Engineer: The target is an NR LBD domain-containing protein: MIDMSEAAIRDMYATEPVFGRHLDTLVNASLPMWYRTEELIRQIRGLGMTNEEQSIFLLLGMIEIITLLSSKPLITRLRVKPLRDTVFQSMRAYYLENFSSDCTGVRFGQLIMVLPLMNEIYNLFAEHRTLINLCNGITENYTPASLLKAFHSQQVHTNCFYR

The starting design is an 89-residue minibinder: PEVKFAKYFMKFLQILFDKLDRRAKKNGGDDDDEEDEALEDFIKFLEKMAKAFDGSNPDGFKKFEKLFDDYLDEDDDDDDEFFEDDDDD

Backbone model:
Amino acid sequence: MIDMSEAAIRDMYATEPVFGRHLDTLVNASLPMWYRTEELIRQIRGLGMTNEEQSIFLLLGMIEIITLLSSKPLITRLRVKPLRDTVFQSMRAYYLENFSSDCTGVRFGQLIMVLPLMNEIYNLFAEHRTLINLCNGITENYTPASLLKAFHSQQVHTNCFYR
Amino acid sequence: PEVKFAKYFMKFLQILFDKLDRRAKKNGGDDDDEEDEALEDFIKFLEKMAKAFDGSNPDGFKKFEKLFDDYLDEDDDDDDEFFEDDDDD
Repeated sequence: MIDMSEAAIRDMYATEPVFGRHLDTLVNASLPMWYRTEELIRQIRGLGMTNEEQSIFLLLGMIEIITLLSSKPLITRLRVKPLRDTVFQSMRAYYLENFSSDCTGVRFGQLIMVLPLMNEIYNLFAEHRTLINLCNGITENYTPASLLKAFHSQQVHTNCFYR
Repeated sequence: PEVKFAKYFMKFLQILFDKLDRRAKKNGGDDDDEEDEALEDFIKFLEKMAKAFDGSNPDGFKKFEKLFDDYLDEDDDDDDEFFEDDDDD
């Protein structure tokens, strides 16, 4: 399990020189995003989501986010409809092959709650990106690479320190 | 497993915002056509991913992961990804 404690997040942010004197502000502002990400991981584990289910819901979540980001949401919704329908058909086929039909509706209802959580993380991610750019006065779009790369590296190290 | 899901999701968000922000920044007043192109690229990628979910194909999930990893590597010039093997002998 990844360590999402405030201390671990602060150590991760401290490796980024661009945060500078704003480190405390940015760490504090980031905590809701990281806590929601940890909750997403716990939900996936607690629900026992299979790799196939995780892939299905990753696609469904990203389709929704693309629609939310679009300046032309009605056109975008129509454009993604065949894609979303394909994902639902694949999901239905997966459940028919692997589960009882009586349990499929309940299972889907349990898993669909992952989507609102992904949307919440998306909104927090966008807000945090904007805050970092404003704090640094940088005109270029900066996504904190340390959040993604340190996230991967910290996974390796924190697995050794889970106690 | 679940950590890989979160990693793919966060990386996907990074690439999506980087593409959209870059296009809006280039065109301060008219970004409709460039936004449409960036979103269309993402939609086409997601269509490839969805086709990898052939429920009758036991290798569908492995194809999904390979397509996703390849897509992330194309947008990352940090490492020239070497295909491990072709089956051409």

How does it sit?

Analyst: Binder helix 1 lays F5, F9, L13 and F17 along a hydrophobic surface that includes target L58, I65, M118 and F125. Helix 2 runs past target S71, R79 and L83, and helix 3 covers target S55 and L59. All structures and outcomes here are computed predictions about the interface, not measurements. Each mutant is compared with the template, the best design so far.

Engineer: What does L13K do in helix 1?

Analyst: It scores below the template. Leucine rests against target I65, Y122 and F125. Lysine hydrogen-bonds to target N119 but loses F125, and burying its charge probably costs more than that bond returns.

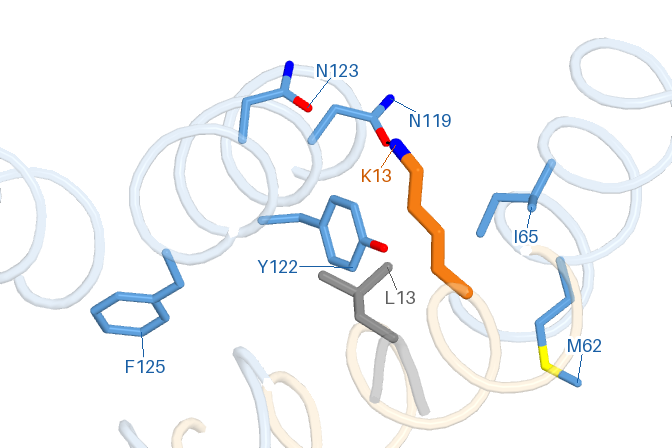
L13K near target I65, N119, Y122 and F125, with the old side chain gray, the new one orange and target residues blue. Here and below, any dashes link polar atoms that lie close in one sampled model; only those that persist from model to model count as bonds in the text.

Engineer: And K7L/F9L/I43T/E47D, across helices 1 and 2?

Analyst: Predicted binding is reduced. L7 gains target L148 and K149, but L9 no longer reaches target L58 or I65. T43 loosens against target V80, and the shorter D47 loses the salt bridge to target R79. Shrinking these side chains may be the problem, though no single mutation can be blamed.

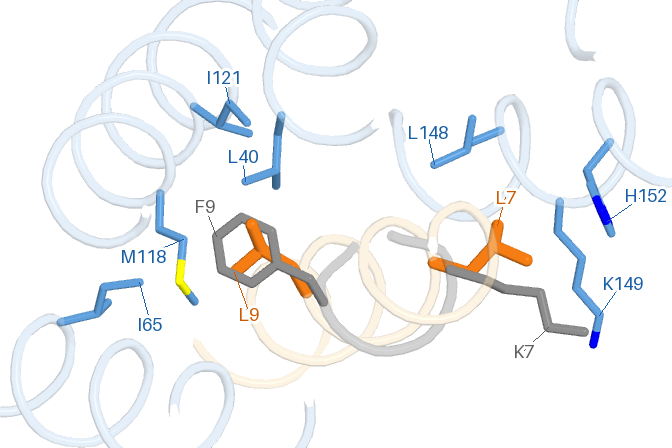
F9L and K7L with target I65, M118, I121, L148 and K149.

Engineer: How about F9M/D32Y/L39Q/F64S?

Analyst: This set is expected to hurt. M9 trades target L58 and I65 for L40 and Y122, and Q39 hydrogen-bonds to target T76. However, Y32 leaves target K72, and S64 in helix 3 gives up the ring that covered target S55 and L59.

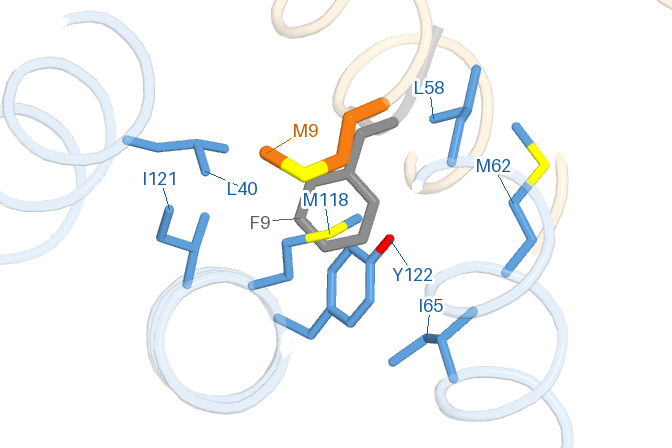
F9M among target L40, L58, I65 and Y122.

Engineer: What about E2P, at the start of helix 1?

Analyst: It scores above the template and takes its place. Proline keeps the contacts with target I41, I44 and R45, without the salt bridge to R45, while binder V3 gains target I41 and binder F5 gains target F57. Proline suits a helix's first turn, and its nonpolar ring plausibly suits these isoleucines.

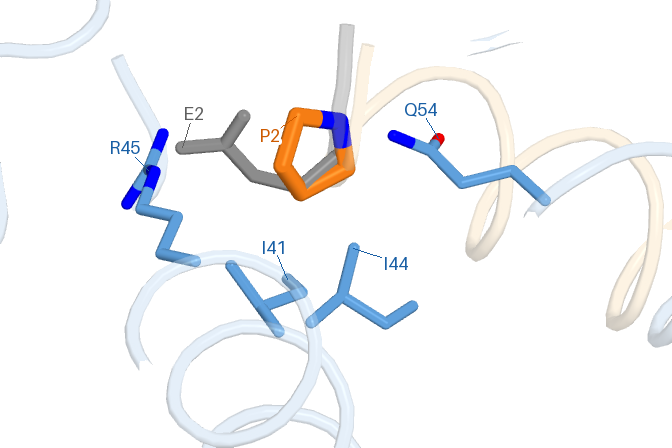
E2P beside target I41, I44 and R45.

Engineer: Does D86M, in the binder's tail, matter?

Analyst: Predicted binding is unchanged, so it isn't kept. Aspartate has no stable partner, and methionine reaches target M4, apparently too peripheral a gain to count alone.

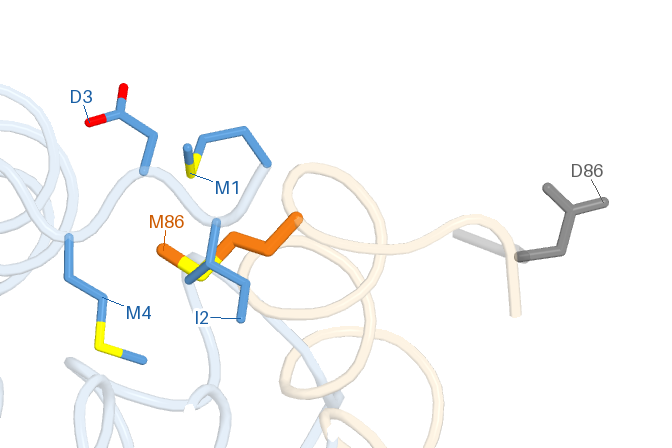
D86M near target I2 and M4, with the old binder overlaid on the new pose.

Engineer: And Y8E in helix 1?

Analyst: It scores about level, and the template stays. Tyrosine leans on target L58, whereas glutamate only grazes it. Binder F5 and F9 also cover that leucine, which may make the tyrosine dispensable.

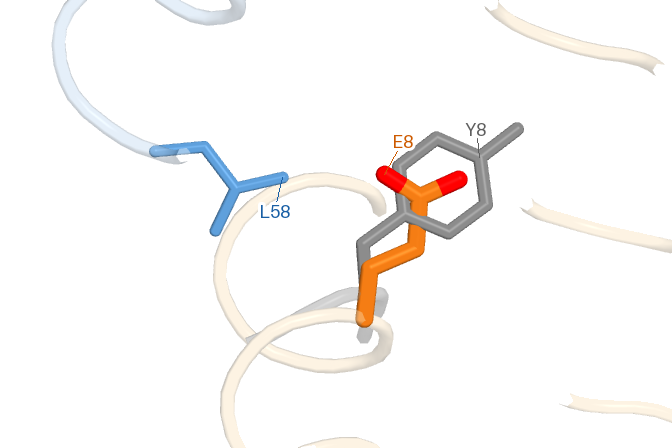
Y8E next to target L58.

Engineer: What happens with V3Y/F5W/M10Y/F61I?

Analyst: The mutant scores below the template. Y3 and Y10 add hydrogen bonds to target R45 and T37, respectively. But W5 loses target L40, I44, F57 and M118, and I61 loses target S55. Tryptophan may fit poorly, although its effect isn't isolated.

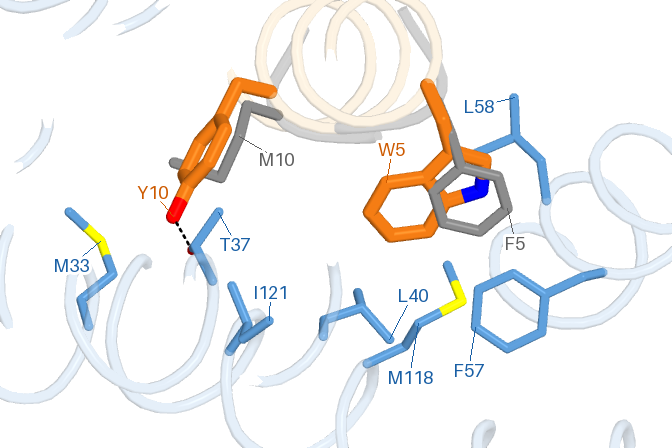
M10Y and F5W with target T37, L40, F57 and L58.

Engineer: What does reversing a helix 2 charge with E35R do?

Analyst: Predicted binding is improved, and E35R joins E2P in the template. Glutamate hydrogen-bonds to the side chain and backbone of target S71. Arginine only brushes target L69 and S71, but binder D36 takes over those bonds and binder D32 settles against the same serine. The benefit may come from that rearrangement.

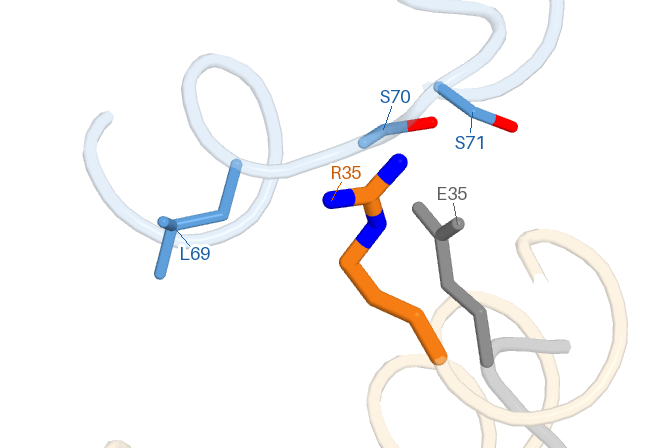
E35R by target L69, S70 and S71.

Engineer: And D31F, in the same helix?

Analyst: It makes no appreciable difference and is left out. Neither side chain has a lasting contact with the target.

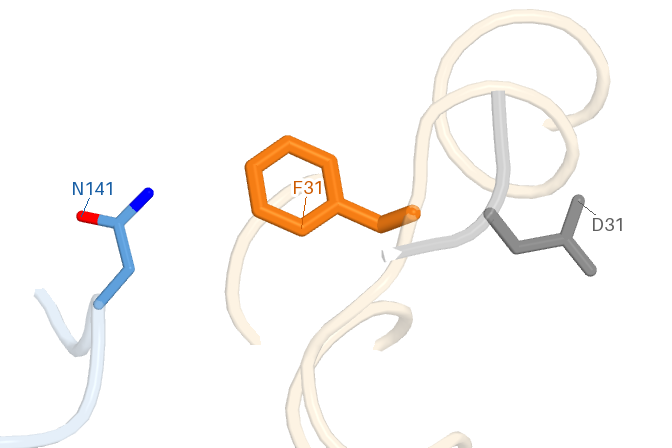
D31F with target N141.

Engineer: How does M10F fare in helix 1?

Analyst: It ties with the template, so methionine stays. Both residues touch target M33, W34 and F125. The ring adds target T37, I121 and F151, while binder L13 loses target I65, possibly offsetting the gain.

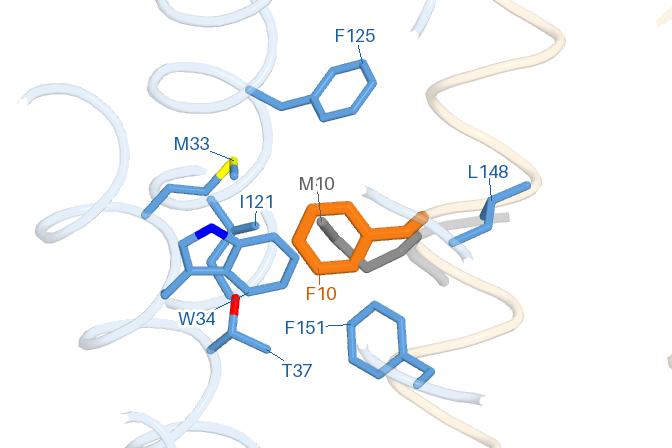
M10F among target M33, W34, T37, I121 and F125.

Engineer: What about D31F/L46F/F53I/D86M?

Analyst: Together they are expected to help, and all four enter the template. In helix 2, F46 keeps leucine's contacts with target M62, I63, I66 and L83 and adds L59. I53 holds only target I56, giving up E52, S55 and S90, and F31 still has no partner. The binder shifts, with M86 meeting target I2 and M4, and binder F82 in helix 4 gaining target M4 and M12. Fuller hydrophobic packing is a plausible cause. D31F and D86M are each neutral alone on earlier templates, but the credit here belongs to the combination.

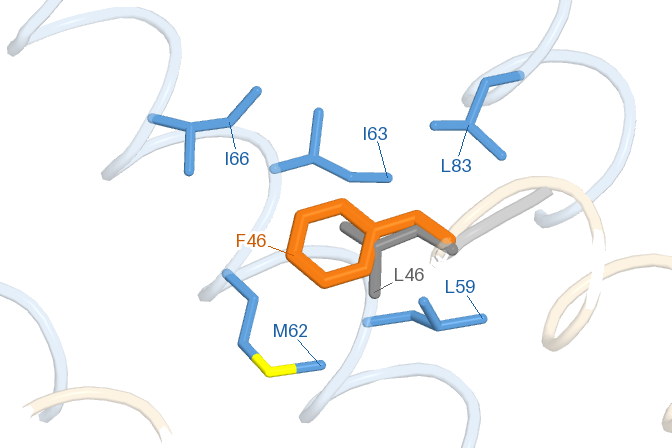
L46F among target L59, M62, I63, I66 and L83.

Engineer: Does K44D in helix 2 change anything?

Analyst: Predicted binding holds steady, and it isn't adopted. Lysine hardly meets target R79, while aspartate forms a salt bridge with it. Binder E40 and E47 already pair with that arginine, so another acid may be redundant.

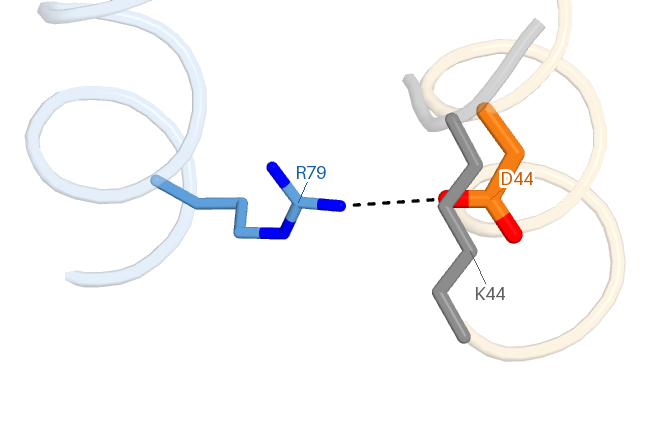
K44D beside target R79.

Engineer: And M10F on this template?

Analyst: Again it scores about the same and is set aside. The ring adds target T37 and I121 to methionine's contacts, while binder D87 loses a backbone hydrogen bond to target R45. Methionine seems to fill this site adequately.

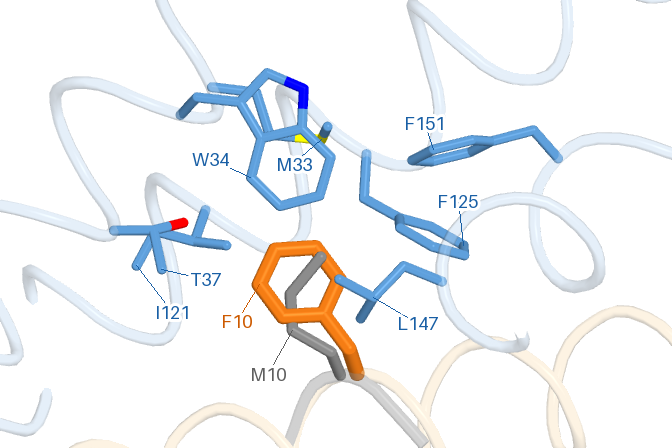
M10F with target M33, T37, I121 and F125.

Engineer: What comes of P1T/F5V/D21Y/D54Y?

Analyst: Predicted binding is reduced. The pose moves, and in the loops T1 makes a backbone hydrogen bond to target Q54 while Y54 meets target T86. In helix 1, the small V5 loses target L40, F57 and M118, and Y21 forfeits the salt bridge to target R129. Either loss could contribute.

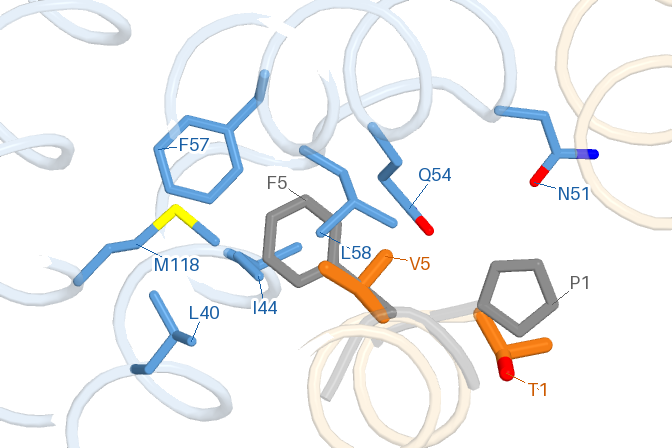
F5V and P1T near target L40, Q54, F57 and M118.

Engineer: How about K51E in helix 2?

Analyst: The prediction is essentially unchanged, so lysine remains. Neither residue engages the target consistently, which probably explains the indifference to charge.

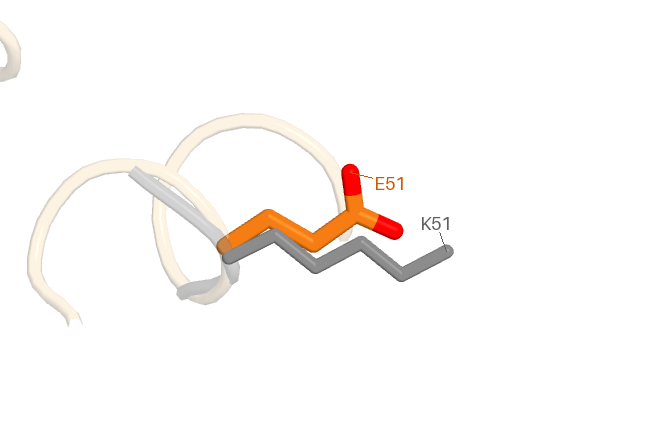
K51E, with no target residue near enough to draw.

Engineer: And F5M by itself?

Analyst: It scores on a par with the template, which keeps phenylalanine. Methionine retains target Q54 and L58 but loses L40, I44, F57 and M118. The contacts don't explain this tolerance, and it cautions against blaming position 5 alone for the tryptophan and valine mutants.

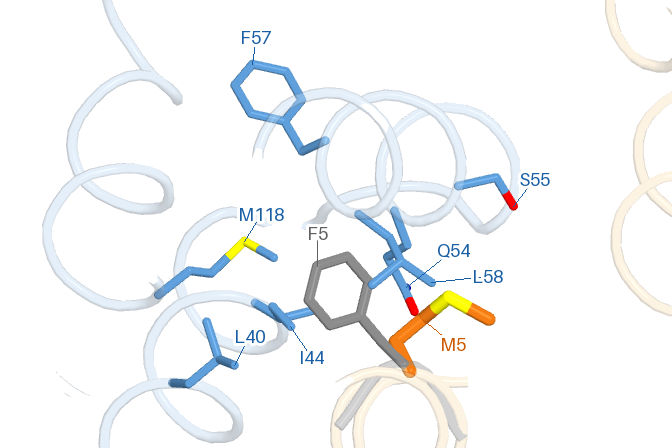
F5M among target L40, Q54, F57 and L58.

Engineer: What does P2E/F12L/S56W/F82S do?

Analyst: It is expected to hurt. In a shifted pose, E2 regains the salt bridge to target R45 but loses I41, and L12 swaps target I65 and I66 for L58. Loop residue W56 reaches target E52 and Y94, while S82 abandons target M4, A8, I9, M12 and W34. Undoing the proline and removing those rings probably outweighs the gains.

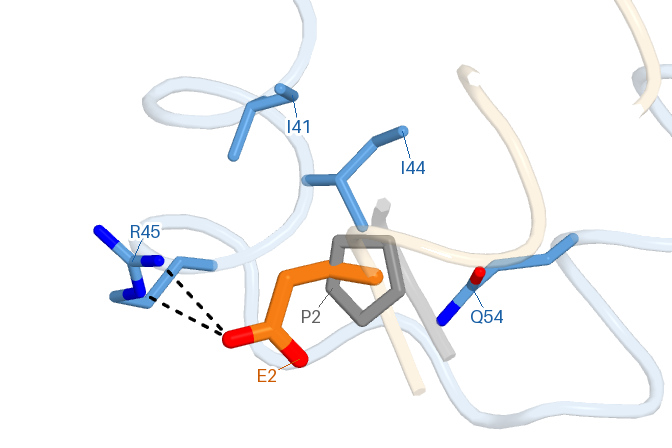
P2E beside target I41, I44 and R45.

Engineer: Which design comes out best?

Analyst: The one carrying E2P/D31F/E35R/L46F/F53I/D86M, which scores far above the start and has a confidently predicted interface: PPVKFAKYFMKFLQILFDKLDRRAKKNGGDFDDERDEALEDFIKFFEKMAKAIDGSNPDGFKKFEKLFDDYLDEDDDDDDEFFEDMDDD

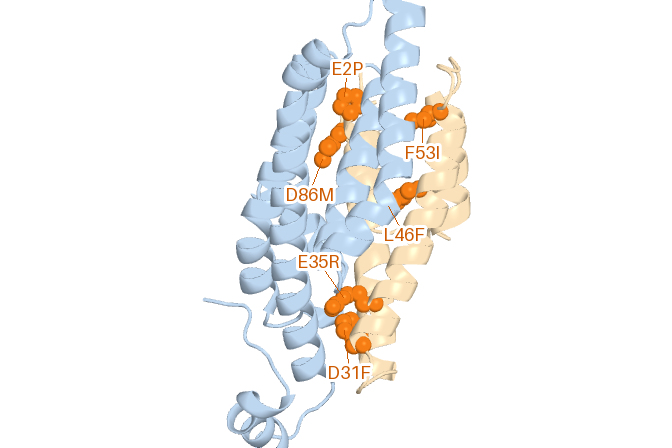
The final complex, with the target pale blue, the binder pale orange and side chains that differ from the start as orange spheres.

Engineer: So what does this target want from a binder?

Analyst: The predictions favor a broad hydrophobic face with polar contacts at its edges. On helix 1, that means proline at position 2 against target I41 and I44, then large nonpolar side chains at 5, 9, 10, 12, 13 and 17. Methionine and phenylalanine serve about equally at 5 and 10. Binder F46, I53 and M86 are favored as part of a group, with F82 covering the target's N-terminal region.

At the edges, the favored design pairs binder D18 and D21 with target R129, and binder E40 and E47 with target R79. It has arginine at 35, with binder D36 bonding to target S71.

The predictions argue against lysine at 13 and, less directly, against combinations that strip the rings from 9, 12, 64 or 82 or break the salt bridges at 21 or 47. Extra contacts alone, as at 10, 44 and 86, don't guarantee better predicted binding.